# Changes to an antibody Fv against a 4Fe-4S ferredoxin-type protein

The target was a 4Fe-4S ferredoxin-type domain-containing protein from Bacillota.

Target sequence: MLSKRVAEVDRSRCVACGACTKECPRAAVAVHRGCFAVVEPVRCVGCGKCARVCPVDCITLMEREGQA

Starting Fv, numbered sequentially along each chain: VH: DVQLQESGPGLVKPSQSLSLTCSVTGYSISSGGIWSWIRQFPGNKLEWMGYIAYTGKKHFNPSLKSRFSITRDTSKNQFFLKLNSVTTEDTATYYCTRDSVEGSGLAFWGQGTSVTVSS VL: DIQLTQTTSSLSASLGDRVTISCRASQDIYDILNWYQQKPDGTVKLLIYYASNLQSGVPSRFTASGSGRDYSLAISNLEQEDIATYFCQQDDGKSWTFGGGTKLEIK

Computed backbone of the complex, before any changes:
Amino acid sequence: MLSKRVAEVDRSRCVACGACTKECPRAAVAVHRGCFAVVEPVRCVGCGKCARVCPVDCITLMEREGQA
Amino acid sequence: DVQLQESGPGLVKPSQSLSLTCSVTGYSISSGGIWSWIRQFPGNKLEWMGYIAYTGKKHFNPSLKSRFSITRDTSKNQFFLKLNSVTTEDTATYYCTRDSVEGSGLAFWGQGTSVTVSS
Amino acid sequence: DIQLTQTTSSLSASLGDRVTISCRASQDIYDILNWYQQKPDGTVKLLIYYASNLQSGVPSRFTASGSGRDYSLAISNLEQEDIATYFCQQDDGKSWTFGGGTKLEIK
């Protein structure tokens, strides 16, 4: 069952540093071709670790589609 | 294998500053993790104070009104809490913690250090 | 600003019993709810993460469930080592808050 929350990256603010990838316990986020981080929503459990380590604050936790 | 140990004074006078050290062994605080200070008041209430991430990013409990700072010294593998202008309401046991590697939550805790603020 | 309420502050049970500890959030916390055990000597262990996942090294007699605002921790076949205070904790992405704790005693 998917978590109710998922991480979302603001691609315009991301600097592709990879910090979120190192911290994610689910391999749910990776840097796409050096440009920005991309979340794979089915792997993400909404824990927020990626957001906490992001030095530019470009990651937020959002409700999945079909909000509660 | 990751171990955390708090150290600092057990007694502090009102209006002075409280300085605590978390010494970490078994893992580098600059290699990963989210490193936090938690305190527990008399009566068992737990309060998250803030963290410093391995990237150096900091975040603080907004209810604490910036009376404190969290810093680190990566060469010593330590992170610190400094709380200014303490009152008796800051009497608590202070814990340092690291986030879980498996998922959510704080999987690694120090033993705690008791701090009393009294004249 | 999320409040977690553990309405039972202390609880007394016998060895071998099953007990349930409740935690109610002031709003939906989206299953990001953790449970901790604090022994009388002050040591703290993470038991449960994401409302129902058992942390590595925790006995399977600990289980947890819940969603939305209502969560519970159950301990089966109580043992002497289960004497502790149990805390729930939420993470809304902005701050972490804890419940007031439930002290478990074995009579």
């Amino acid at each position: 069952m998917l978590s109710k929350r998922v991480a979302e990256v603001d691609r315009s603010r991301c600097v592709a540093c990879g910090a979120c990838t190192k911290e994610c316990p689910r391999a749910a986020v990776a840097v796409h071709r050096g440009c920005f981080a991309v979340v794979e929503p089915v792997r993400c459990v909404g824990c927020g670790k990626c957001a906490r380590v992001c030095p530019v604050d470009c990651i937020t936790l959002m409700e999945r589609e079909g909000q509660a | 294998d990751v171990q955390l140990q708090e150290s600092g004074p057990g007694l502090v006078k009102p209006s002075q500053s409280l300085s605590l050290t978390c010494s970490v062994t078994g893992y580098s605080i600059s290699s990963g993790g989210i490193w936090s200070w938690i305190r527990q008041f008399p009566g068992n209430k737990l309060e998250w104070m803030g963290y410093i991430a391995y990237t150096g990013k900091k975040h603080f409990n907004p209810s604490l009104k910036s009376r404190f700072s969290i810093t680190r010294d990566t060469s010593k593998n330590q992170f610190f809490l400094k709380l200014n202008s303490v009152t008796t309401e800051d009497t608590a046991t202070y814990y340092c913690t690291r986030d879980s590697v498996e998922g959510s939550g704080l999987a690694f805790w120090g033993q705690g250090t008791s701090v009393t603020v009294s004249s | 600003d999320i409040q977690l309420t553990q309405t039972t502050s202390s609880l007394s049970a016998s060895l071998g019993d099953r007990v349930t500890i409740s935690c109610r959030a002031s709003q939906d916390i989206y299953d990001i709810l953790n449970w901790y055990q604090q022994k009388p000597d002050g040591t703290v262990k993470l038991l449960i993460y994401y409302a129902s996942n058992l942390q590595s090294g925790v006995p399977s007699r600990f289980t947890a469930s819940g969603s939305g605002r209502d969560y519970s921790l159950a301990i089966s076949n109580l043992e002497q080592e289960d004497i502790a205070t149990y805390f729930c904790q939420q993470d809304d992405g902005k701050s972490w808050t804890f419940g007031g704790g439930t002290k478990l005693e074995i009579k």

All structures and outcomes here were predicted by computer, not measured in an experiment.

## Heavy Ser104→Arg / light Asp28→Asn

Grafting heavy Ser104→Arg / light Asp28→Asn onto the starting design, the initial reference, greatly loosened its predicted grip. Heavy Ser104 in CDR-H3 had only grazed target Cys47, as had light Asp28 in CDR-L1 with target Lys4. The mutant could not be placed reliably, and those faint contacts did not explain so large a loss. Both changes were dropped.

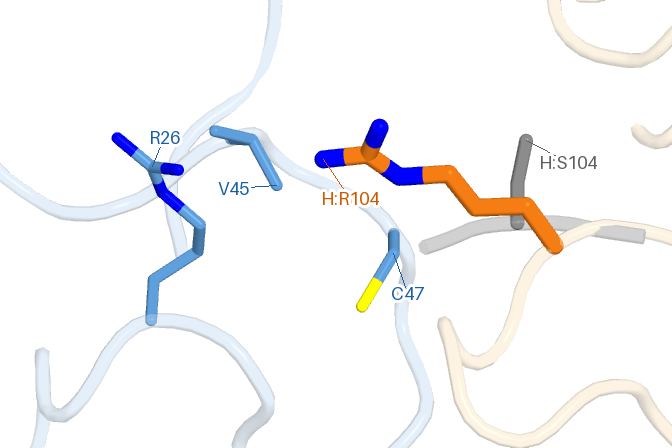
Heavy Ser104→Arg, with the old side chain gray, the new one orange, and target Arg26, Val45 and Cys47 blue. Dashes in these pictures mark polar contacts in a single prediction; the text counts only contacts that most of the models share.

## Heavy Tyr54→Ser / heavy Lys57→Leu

With heavy Tyr54→Ser / Lys57→Leu in place, the mutant was expected to bind far worse than the reference. In CDR-H2, Tyr54 had rested against target Ala19, Lys22 and Val53 and hydrogen-bonded to the Ala19 backbone. Heavy Lys57 had paired with target Asp57, leaned on Arg52 and bonded to the backbones of Ala51 and Cys54.

No dependable pose emerged. Losing both a ring and a charged hydrogen-bond donor was a likely cause, though their shares could not be separated. Neither change was kept.

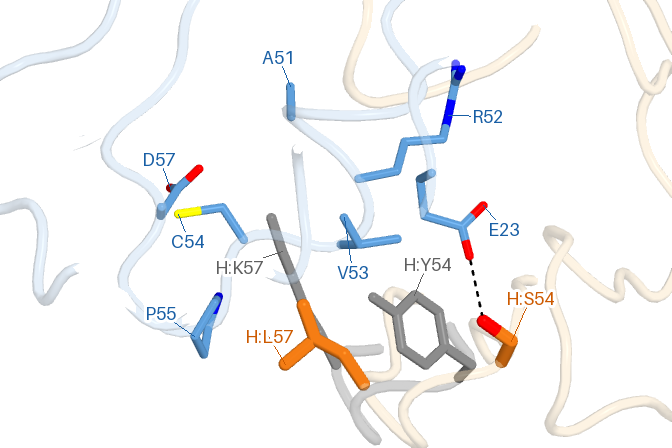
Heavy Tyr54→Ser / Lys57→Leu with target Glu23, Ala51 through Pro55, and Asp57.

## Light Gly93→Asp

Light Gly93→Asp yielded a mutant predicted to grip about as firmly as the reference. This CDR-L3 glycine had skimmed target Arg5, Arg52 and Leu61, whereas the aspartate found no lasting partner. Light Asp91 gained a backbone hydrogen bond to target Arg52, and light Asp92 a salt bridge to target Arg5, without net benefit. The reference stood.

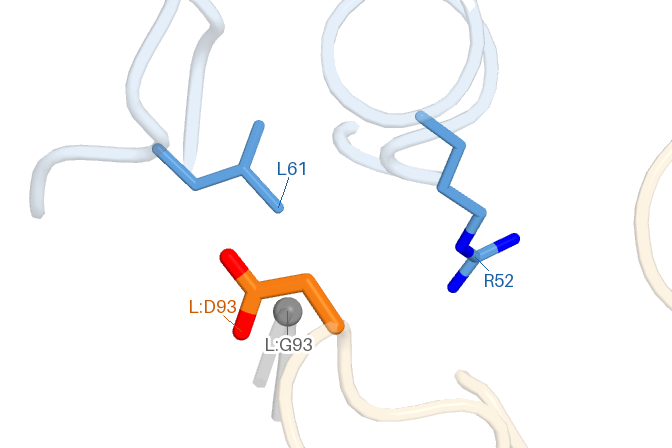
Light Gly93→Asp with target Arg52 and Leu61.

## Light Ile32→Leu

Computationally, the mutant carrying light Ile32→Leu bound comparably to the reference. The CDR-L1 isoleucine had brushed target Arg5 and Gly46, and leucine added only glancing contact with target Val45 and Cys47. Such loose packing apparently did not distinguish two hydrophobic side chains of equal size. Isoleucine stayed.

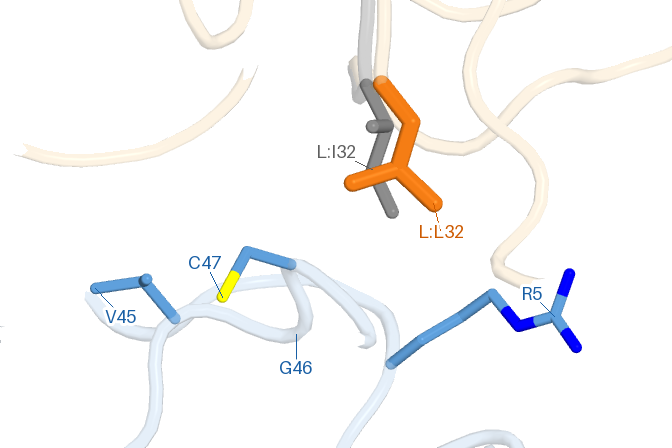
Light Ile32→Leu with target Arg5, Val45, Gly46 and Cys47.

## Heavy Tyr51→Leu / heavy Asp99→Glu

As a result of heavy Tyr51→Leu / Asp99→Glu, predicted affinity was essentially neither gained nor lost. In CDR-H2, leucine lay against target Arg52 as tyrosine had. In CDR-H3, Asp99 had formed a salt bridge with target Lys49 close to the like-charged target Glu23. The longer glutamate packed against that lysine and paired with target Arg52 instead.

Among other shifts, heavy His59 gained contact with target Arg52 while heavy Lys57 lost it, so gains and losses may have cancelled. The pair was not adopted.

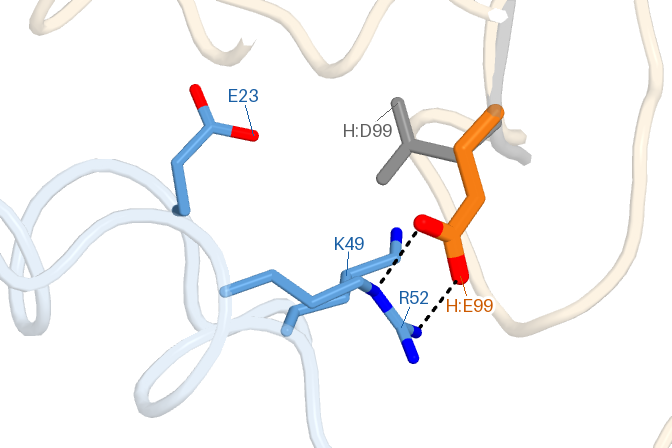
Heavy Asp99→Glu with target Glu23, Lys49 and Arg52.

## Heavy Tyr51→Ala / heavy Ser100→Val

Introducing heavy Tyr51→Ala / Ser100→Val loosened the modelled grip and left the pose uncertain. Heavy Tyr51 had covered target Arg52, and heavy Ser100 had made a backbone hydrogen bond to target Lys49. Alanine may have been too short for the packing that leucine preserved, or branched valine may have distorted CDR-H3. Both were discarded.

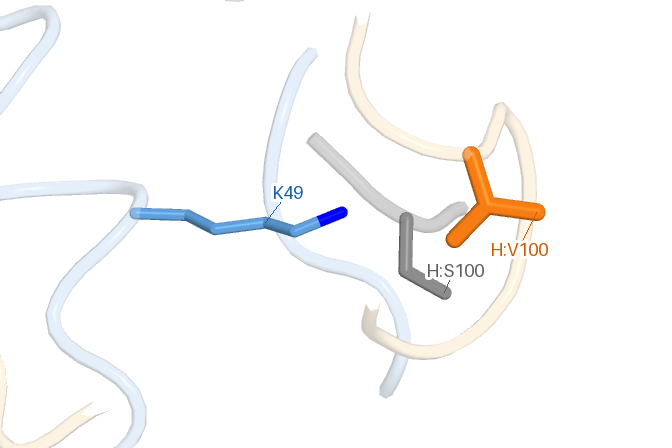
Heavy Ser100→Val with target Lys49.

## Heavy Ile34→Met

With heavy Ile34→Met in place, the mutant was predicted to bind worse. The CDR-H1 isoleucine had nestled against Lys49, Arg52 and Val53 on a target helix. The new complex was too uncertain to interpret, but a compact, branched side chain plausibly suited that surface better than long, flexible methionine. Isoleucine was retained.

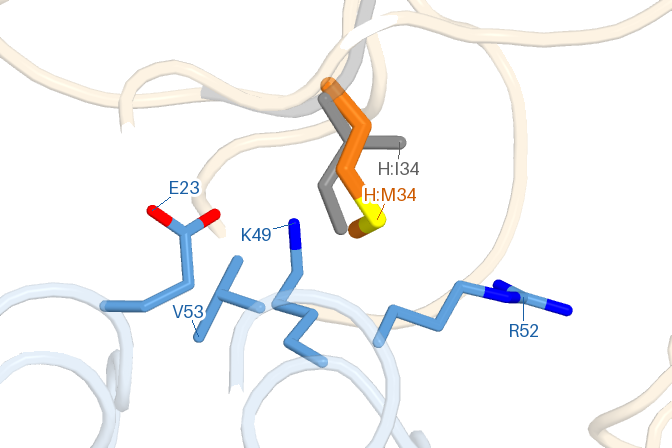
Heavy Ile34→Met with target Glu23, Lys49, Arg52 and Val53.

## Heavy Asp99→Tyr

Heavy Asp99→Tyr yielded a mutant expected to grip less firmly than the reference. Tyrosine lay against target Lys49 but could not supply the aspartate's salt bridge. New contacts elsewhere, including a backbone hydrogen bond from heavy Val101 to that lysine, did not compensate. Charge seemed to matter more than bulk here, and the change was dropped.

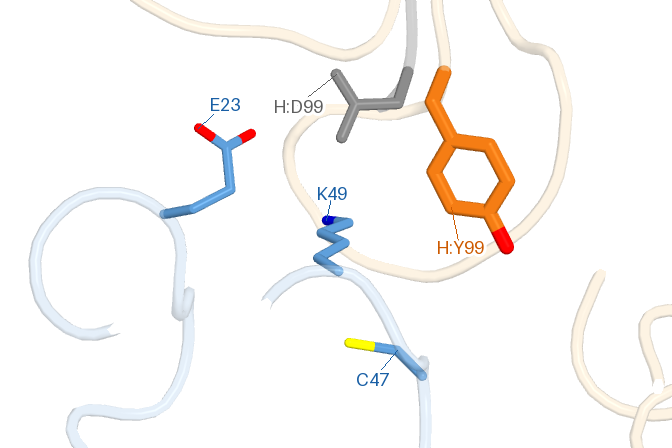
Heavy Asp99→Tyr with target Glu23, Cys47 and Lys49.

## Heavy Gly33→Tyr / heavy Tyr54→Ser

Computationally, the mutant carrying heavy Gly33→Tyr / Tyr54→Ser bound less favorably than the reference. Heavy Tyr33 kept the glycine's backbone hydrogen bond to target Glu23. Heavy Ser54 lost the ring's contacts and scarcely reached target Glu23 and Val53, while heavy Ile34 came away from target Lys49 and Val53. Thinner packing probably contributed, although neither change was tested alone. Neither was kept.

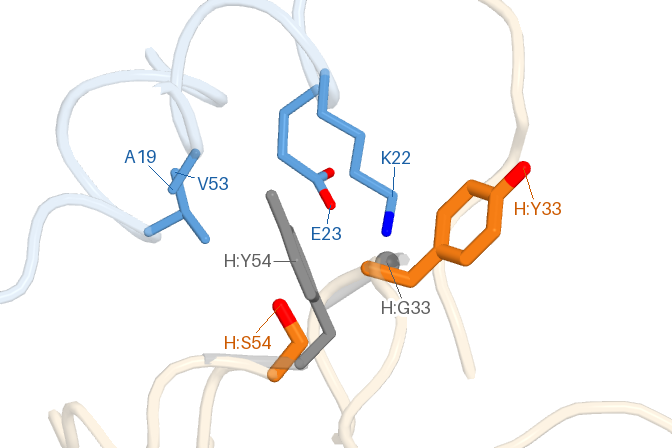
Heavy Gly33→Tyr / Tyr54→Ser with target Ala19, Lys22, Glu23 and Val53.

## Heavy Ala107→Gly / light Trp96→Phe

After heavy Ala107→Gly / light Trp96→Phe, predicted affinity stayed about level. Heavy position 107 in CDR-H3 had no stable target contact in either form. In CDR-L3, phenylalanine met target Arg52 as tryptophan had, suggesting that a smaller ring sufficed against the arginine. The reference was unchanged.

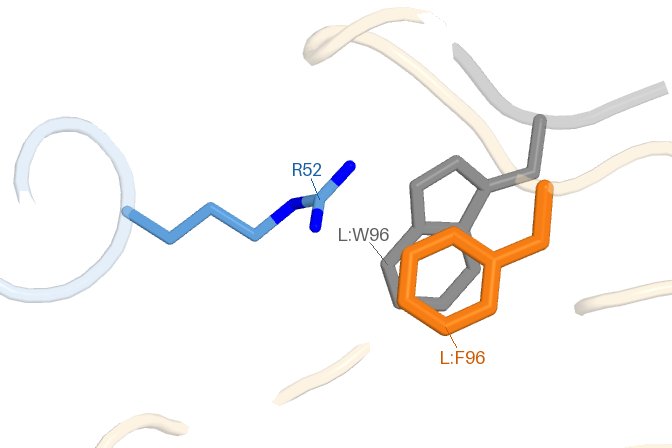
Light Trp96→Phe with target Arg52.

## Heavy Ala53→Ile

Grafting heavy Ala53→Ile onto the reference sharply loosened its predicted grip. The CDR-H2 alanine had sat directly against target Val53. The mutant gave no trustworthy pose, so crowding remained an inference: a space that fitted a methyl group may have had no room for isoleucine. Alanine stayed.

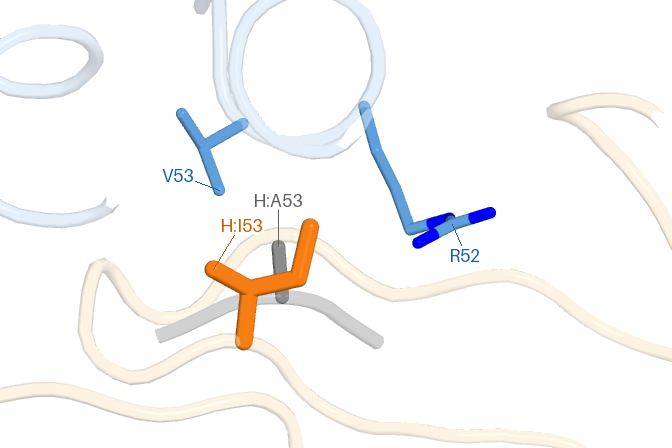
Heavy Ala53→Ile with target Arg52 and Val53.

## Heavy Gly103→Ile

With heavy Gly103→Ile in place, the mutant was expected to bind better. The CDR-H3 glycine had offered a backbone hydrogen bond to target Lys49. Isoleucine instead packed against the target loop residues Arg26 and Val45, while neighboring heavy Glu102 took over the backbone bond to the lysine.

The loop thus seemed to gain nonpolar contact, with a valine and perhaps the arginine's hydrocarbon stem, without giving up its polar anchor. This mutant became the reference.

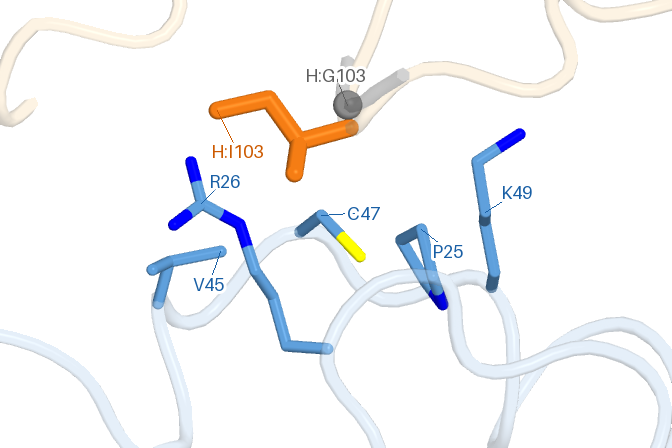
Heavy Gly103→Ile with target Pro25, Arg26, Val45, Cys47 and Lys49.

## Light Tyr30→Asp

Light Tyr30→Asp yielded a mutant predicted to grip more firmly than the reference. The CDR-L1 tyrosine had lain against target Lys4 and Arg5 and hydrogen-bonded to Glu63. Aspartate tucked against target Ser3 and Lys4, bonded to the backbones of Lys4 and Arg5, and formed a salt bridge with Arg5.

A short acid apparently complemented this basic N-terminal stretch well enough to outweigh a lost bond between light Tyr50 and the target Val45 backbone. The change joined heavy Ile103 in the reference.

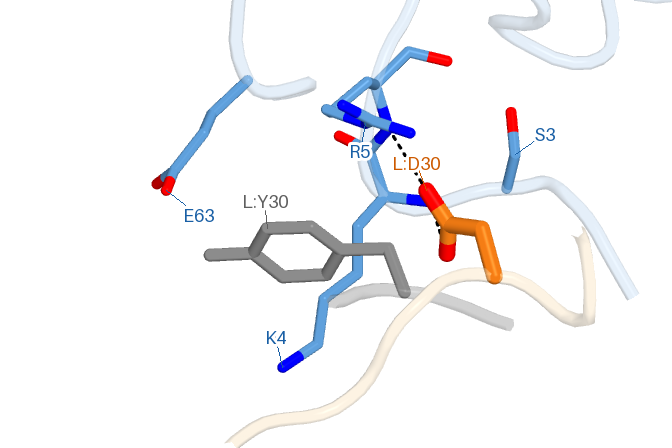
Light Tyr30→Asp with target Ser3, Lys4, Arg5 and Glu63.

## Heavy Lys57→Trp / light Lys94→Trp

Computationally, the mutant carrying heavy Lys57→Trp / light Lys94→Trp bound far less favorably, and its placement was unresolved. Heavy Lys57 had engaged target Asp57, Arg52 and the Ala51 backbone, whereas light Lys94 in CDR-L3 had only grazed target Arg52. Removing the salt bridge to target Asp57 was one plausible cause, but either bulky ring might also have interfered. Both were discarded.

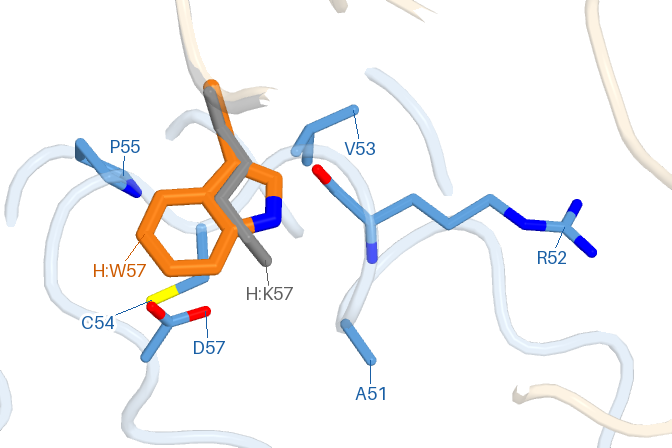
Heavy Lys57→Trp laid onto the earlier design's pose, with target Ala51 through Pro55 and Asp57.

## Light Ile32→Leu, revisited

When light Ile32→Leu was made in the updated reference, predicted affinity again showed no clear gain or loss. Isoleucine by now rested against target Cys47, and leucine did the same, so the branching still appeared unimportant. The change was not carried forward.

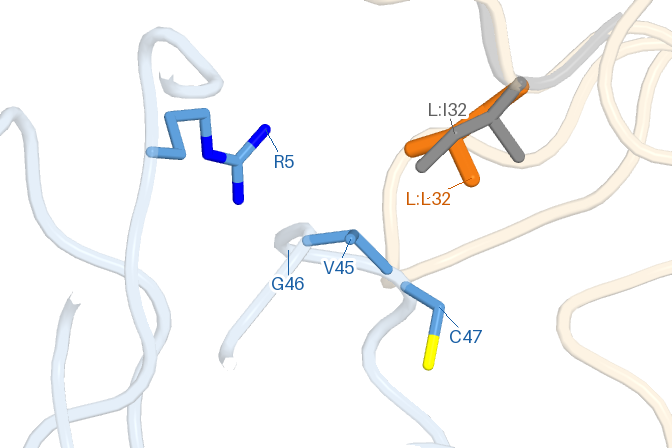
Light Ile32→Leu with target Arg5 and Val45 through Cys47.

## Heavy Asp99→Asn

Putting heavy Asp99→Asn into the reference greatly weakened its modelled grip, and no reliable pose remained. Asparagine was similar in size but lacked the charge for the salt bridge to target Lys49. Any relief from repulsion by target Glu23 evidently did not compensate. Together with the glutamate and tyrosine mutants, this suggested that the position needed an acid. Aspartate stayed.

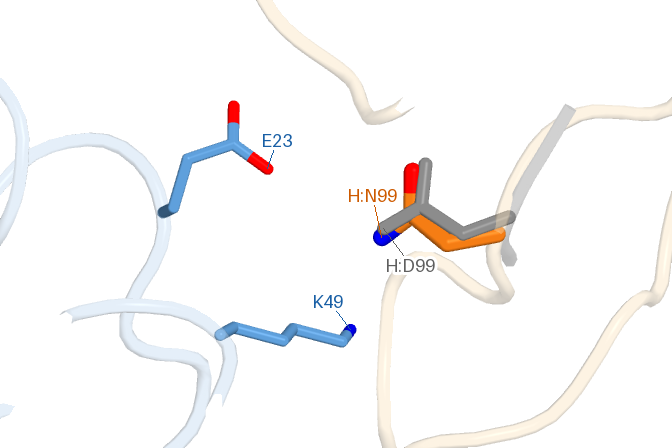
Heavy Asp99→Asn with target Glu23 and Lys49.

## Heavy Tyr54→Phe / light Gly93→Asp

With heavy Tyr54→Phe / light Gly93→Asp in place, the mutant was predicted to bind better, and it became the reference. Heavy Phe54 still covered target Ala19 and Val53 but gave up the Ala19 backbone bond and the contacts with Lys22 and Glu23. Where glycine had made only fleeting contacts, light Asp93 paired with target Arg5 and leaned on Leu61, both in strands. At target Arg52, light Asp92 gained a backbone hydrogen bond and light Asp91 lost its salt bridge.

Light Gly93→Asp alone had been neutral, but in an earlier background, so neither change could be given sole credit.

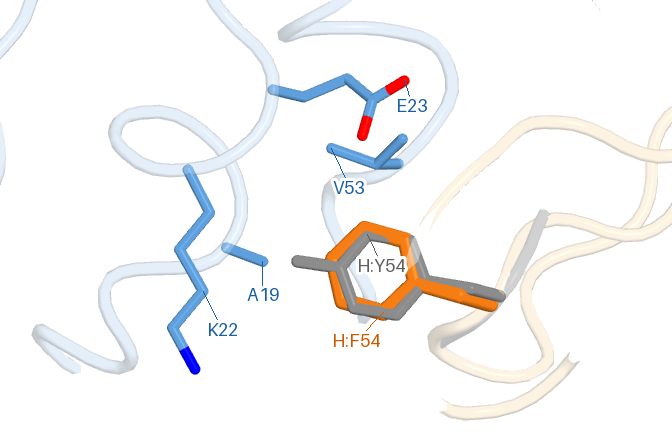
Heavy Tyr54→Phe with target Ala19, Lys22, Glu23 and Val53.

## Light Asp93→Asn

Light Asp93→Asn yielded a mutant expected to grip about as firmly as the reference. Asparagine lost the salt bridge to target Arg5 but kept contact with target Leu61 and added Gly48. In contrast to heavy position 99, the charge here seemed dispensable, perhaps because packing made up for it. The reference kept aspartate.

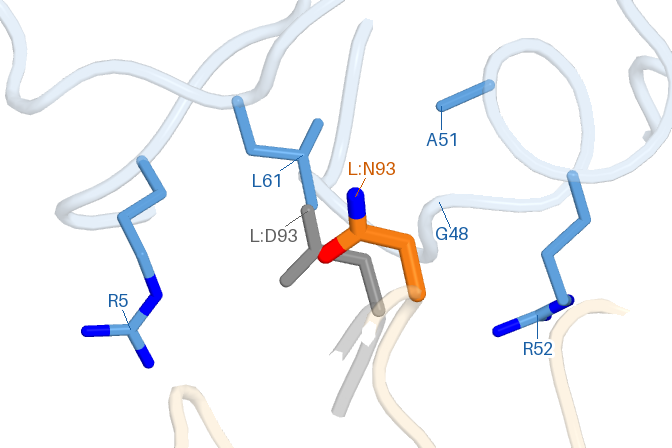
Light Asp93→Asn with target Arg5, Gly48, Ala51, Arg52 and Leu61.

## The resulting design

The best design overall carried heavy Tyr54→Phe / heavy Gly103→Ile / light Tyr30→Asp / light Gly93→Asp. It was predicted to bind far better than the start, with moderate confidence in the modelled interface.

Final sequence: VH: DVQLQESGPGLVKPSQSLSLTCSVTGYSISSGGIWSWIRQFPGNKLEWMGYIAFTGKKHFNPSLKSRFSITRDTSKNQFFLKLNSVTTEDTATYYCTRDSVEISGLAFWGQGTSVTVSS VL: DIQLTQTTSSLSASLGDRVTISCRASQDIDDILNWYQQKPDGTVKLLIYYASNLQSGVPSRFTASGSGRDYSLAISNLEQEDIATYFCQQDDDKSWTFGGGTKLEIK

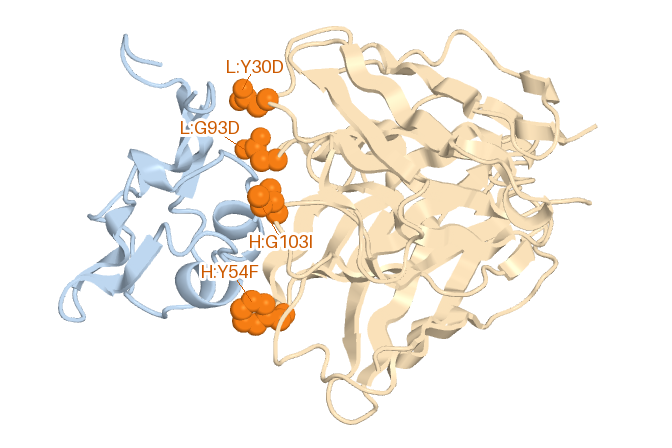
The whole final complex, with the target pale blue, the binder pale orange, and side chains that differ from the start as orange spheres.

## What this target wanted from a binder

Around the target's helical Lys49, Arg52 and Val53, the predictions favored an acid at heavy 99, isoleucine at heavy 34 and a small side chain at heavy 53. Paired changes suggested, less directly, an aromatic ring at heavy 54 and a lysine at heavy 57 facing target Asp57. Packing against target Arg52 was more forgiving, accepting tyrosine or leucine at heavy 51 and tryptophan or phenylalanine at light 96.

Beyond that helix, the predictions favored hydrophobic isoleucine at heavy 103 against target Arg26 and Val45, and a short acid at light 30 beside the target's basic N-terminus. Light 32 accepted isoleucine or leucine, and light 93 aspartate or asparagine.

They disfavored neutralizing heavy 99, adding bulk at heavy 53 and putting methionine at heavy 34. They also went against the pairs that placed serine at heavy 54, removed heavy Lys57, combined heavy Ala51 with Val100, or combined heavy Arg104 with light Asn28.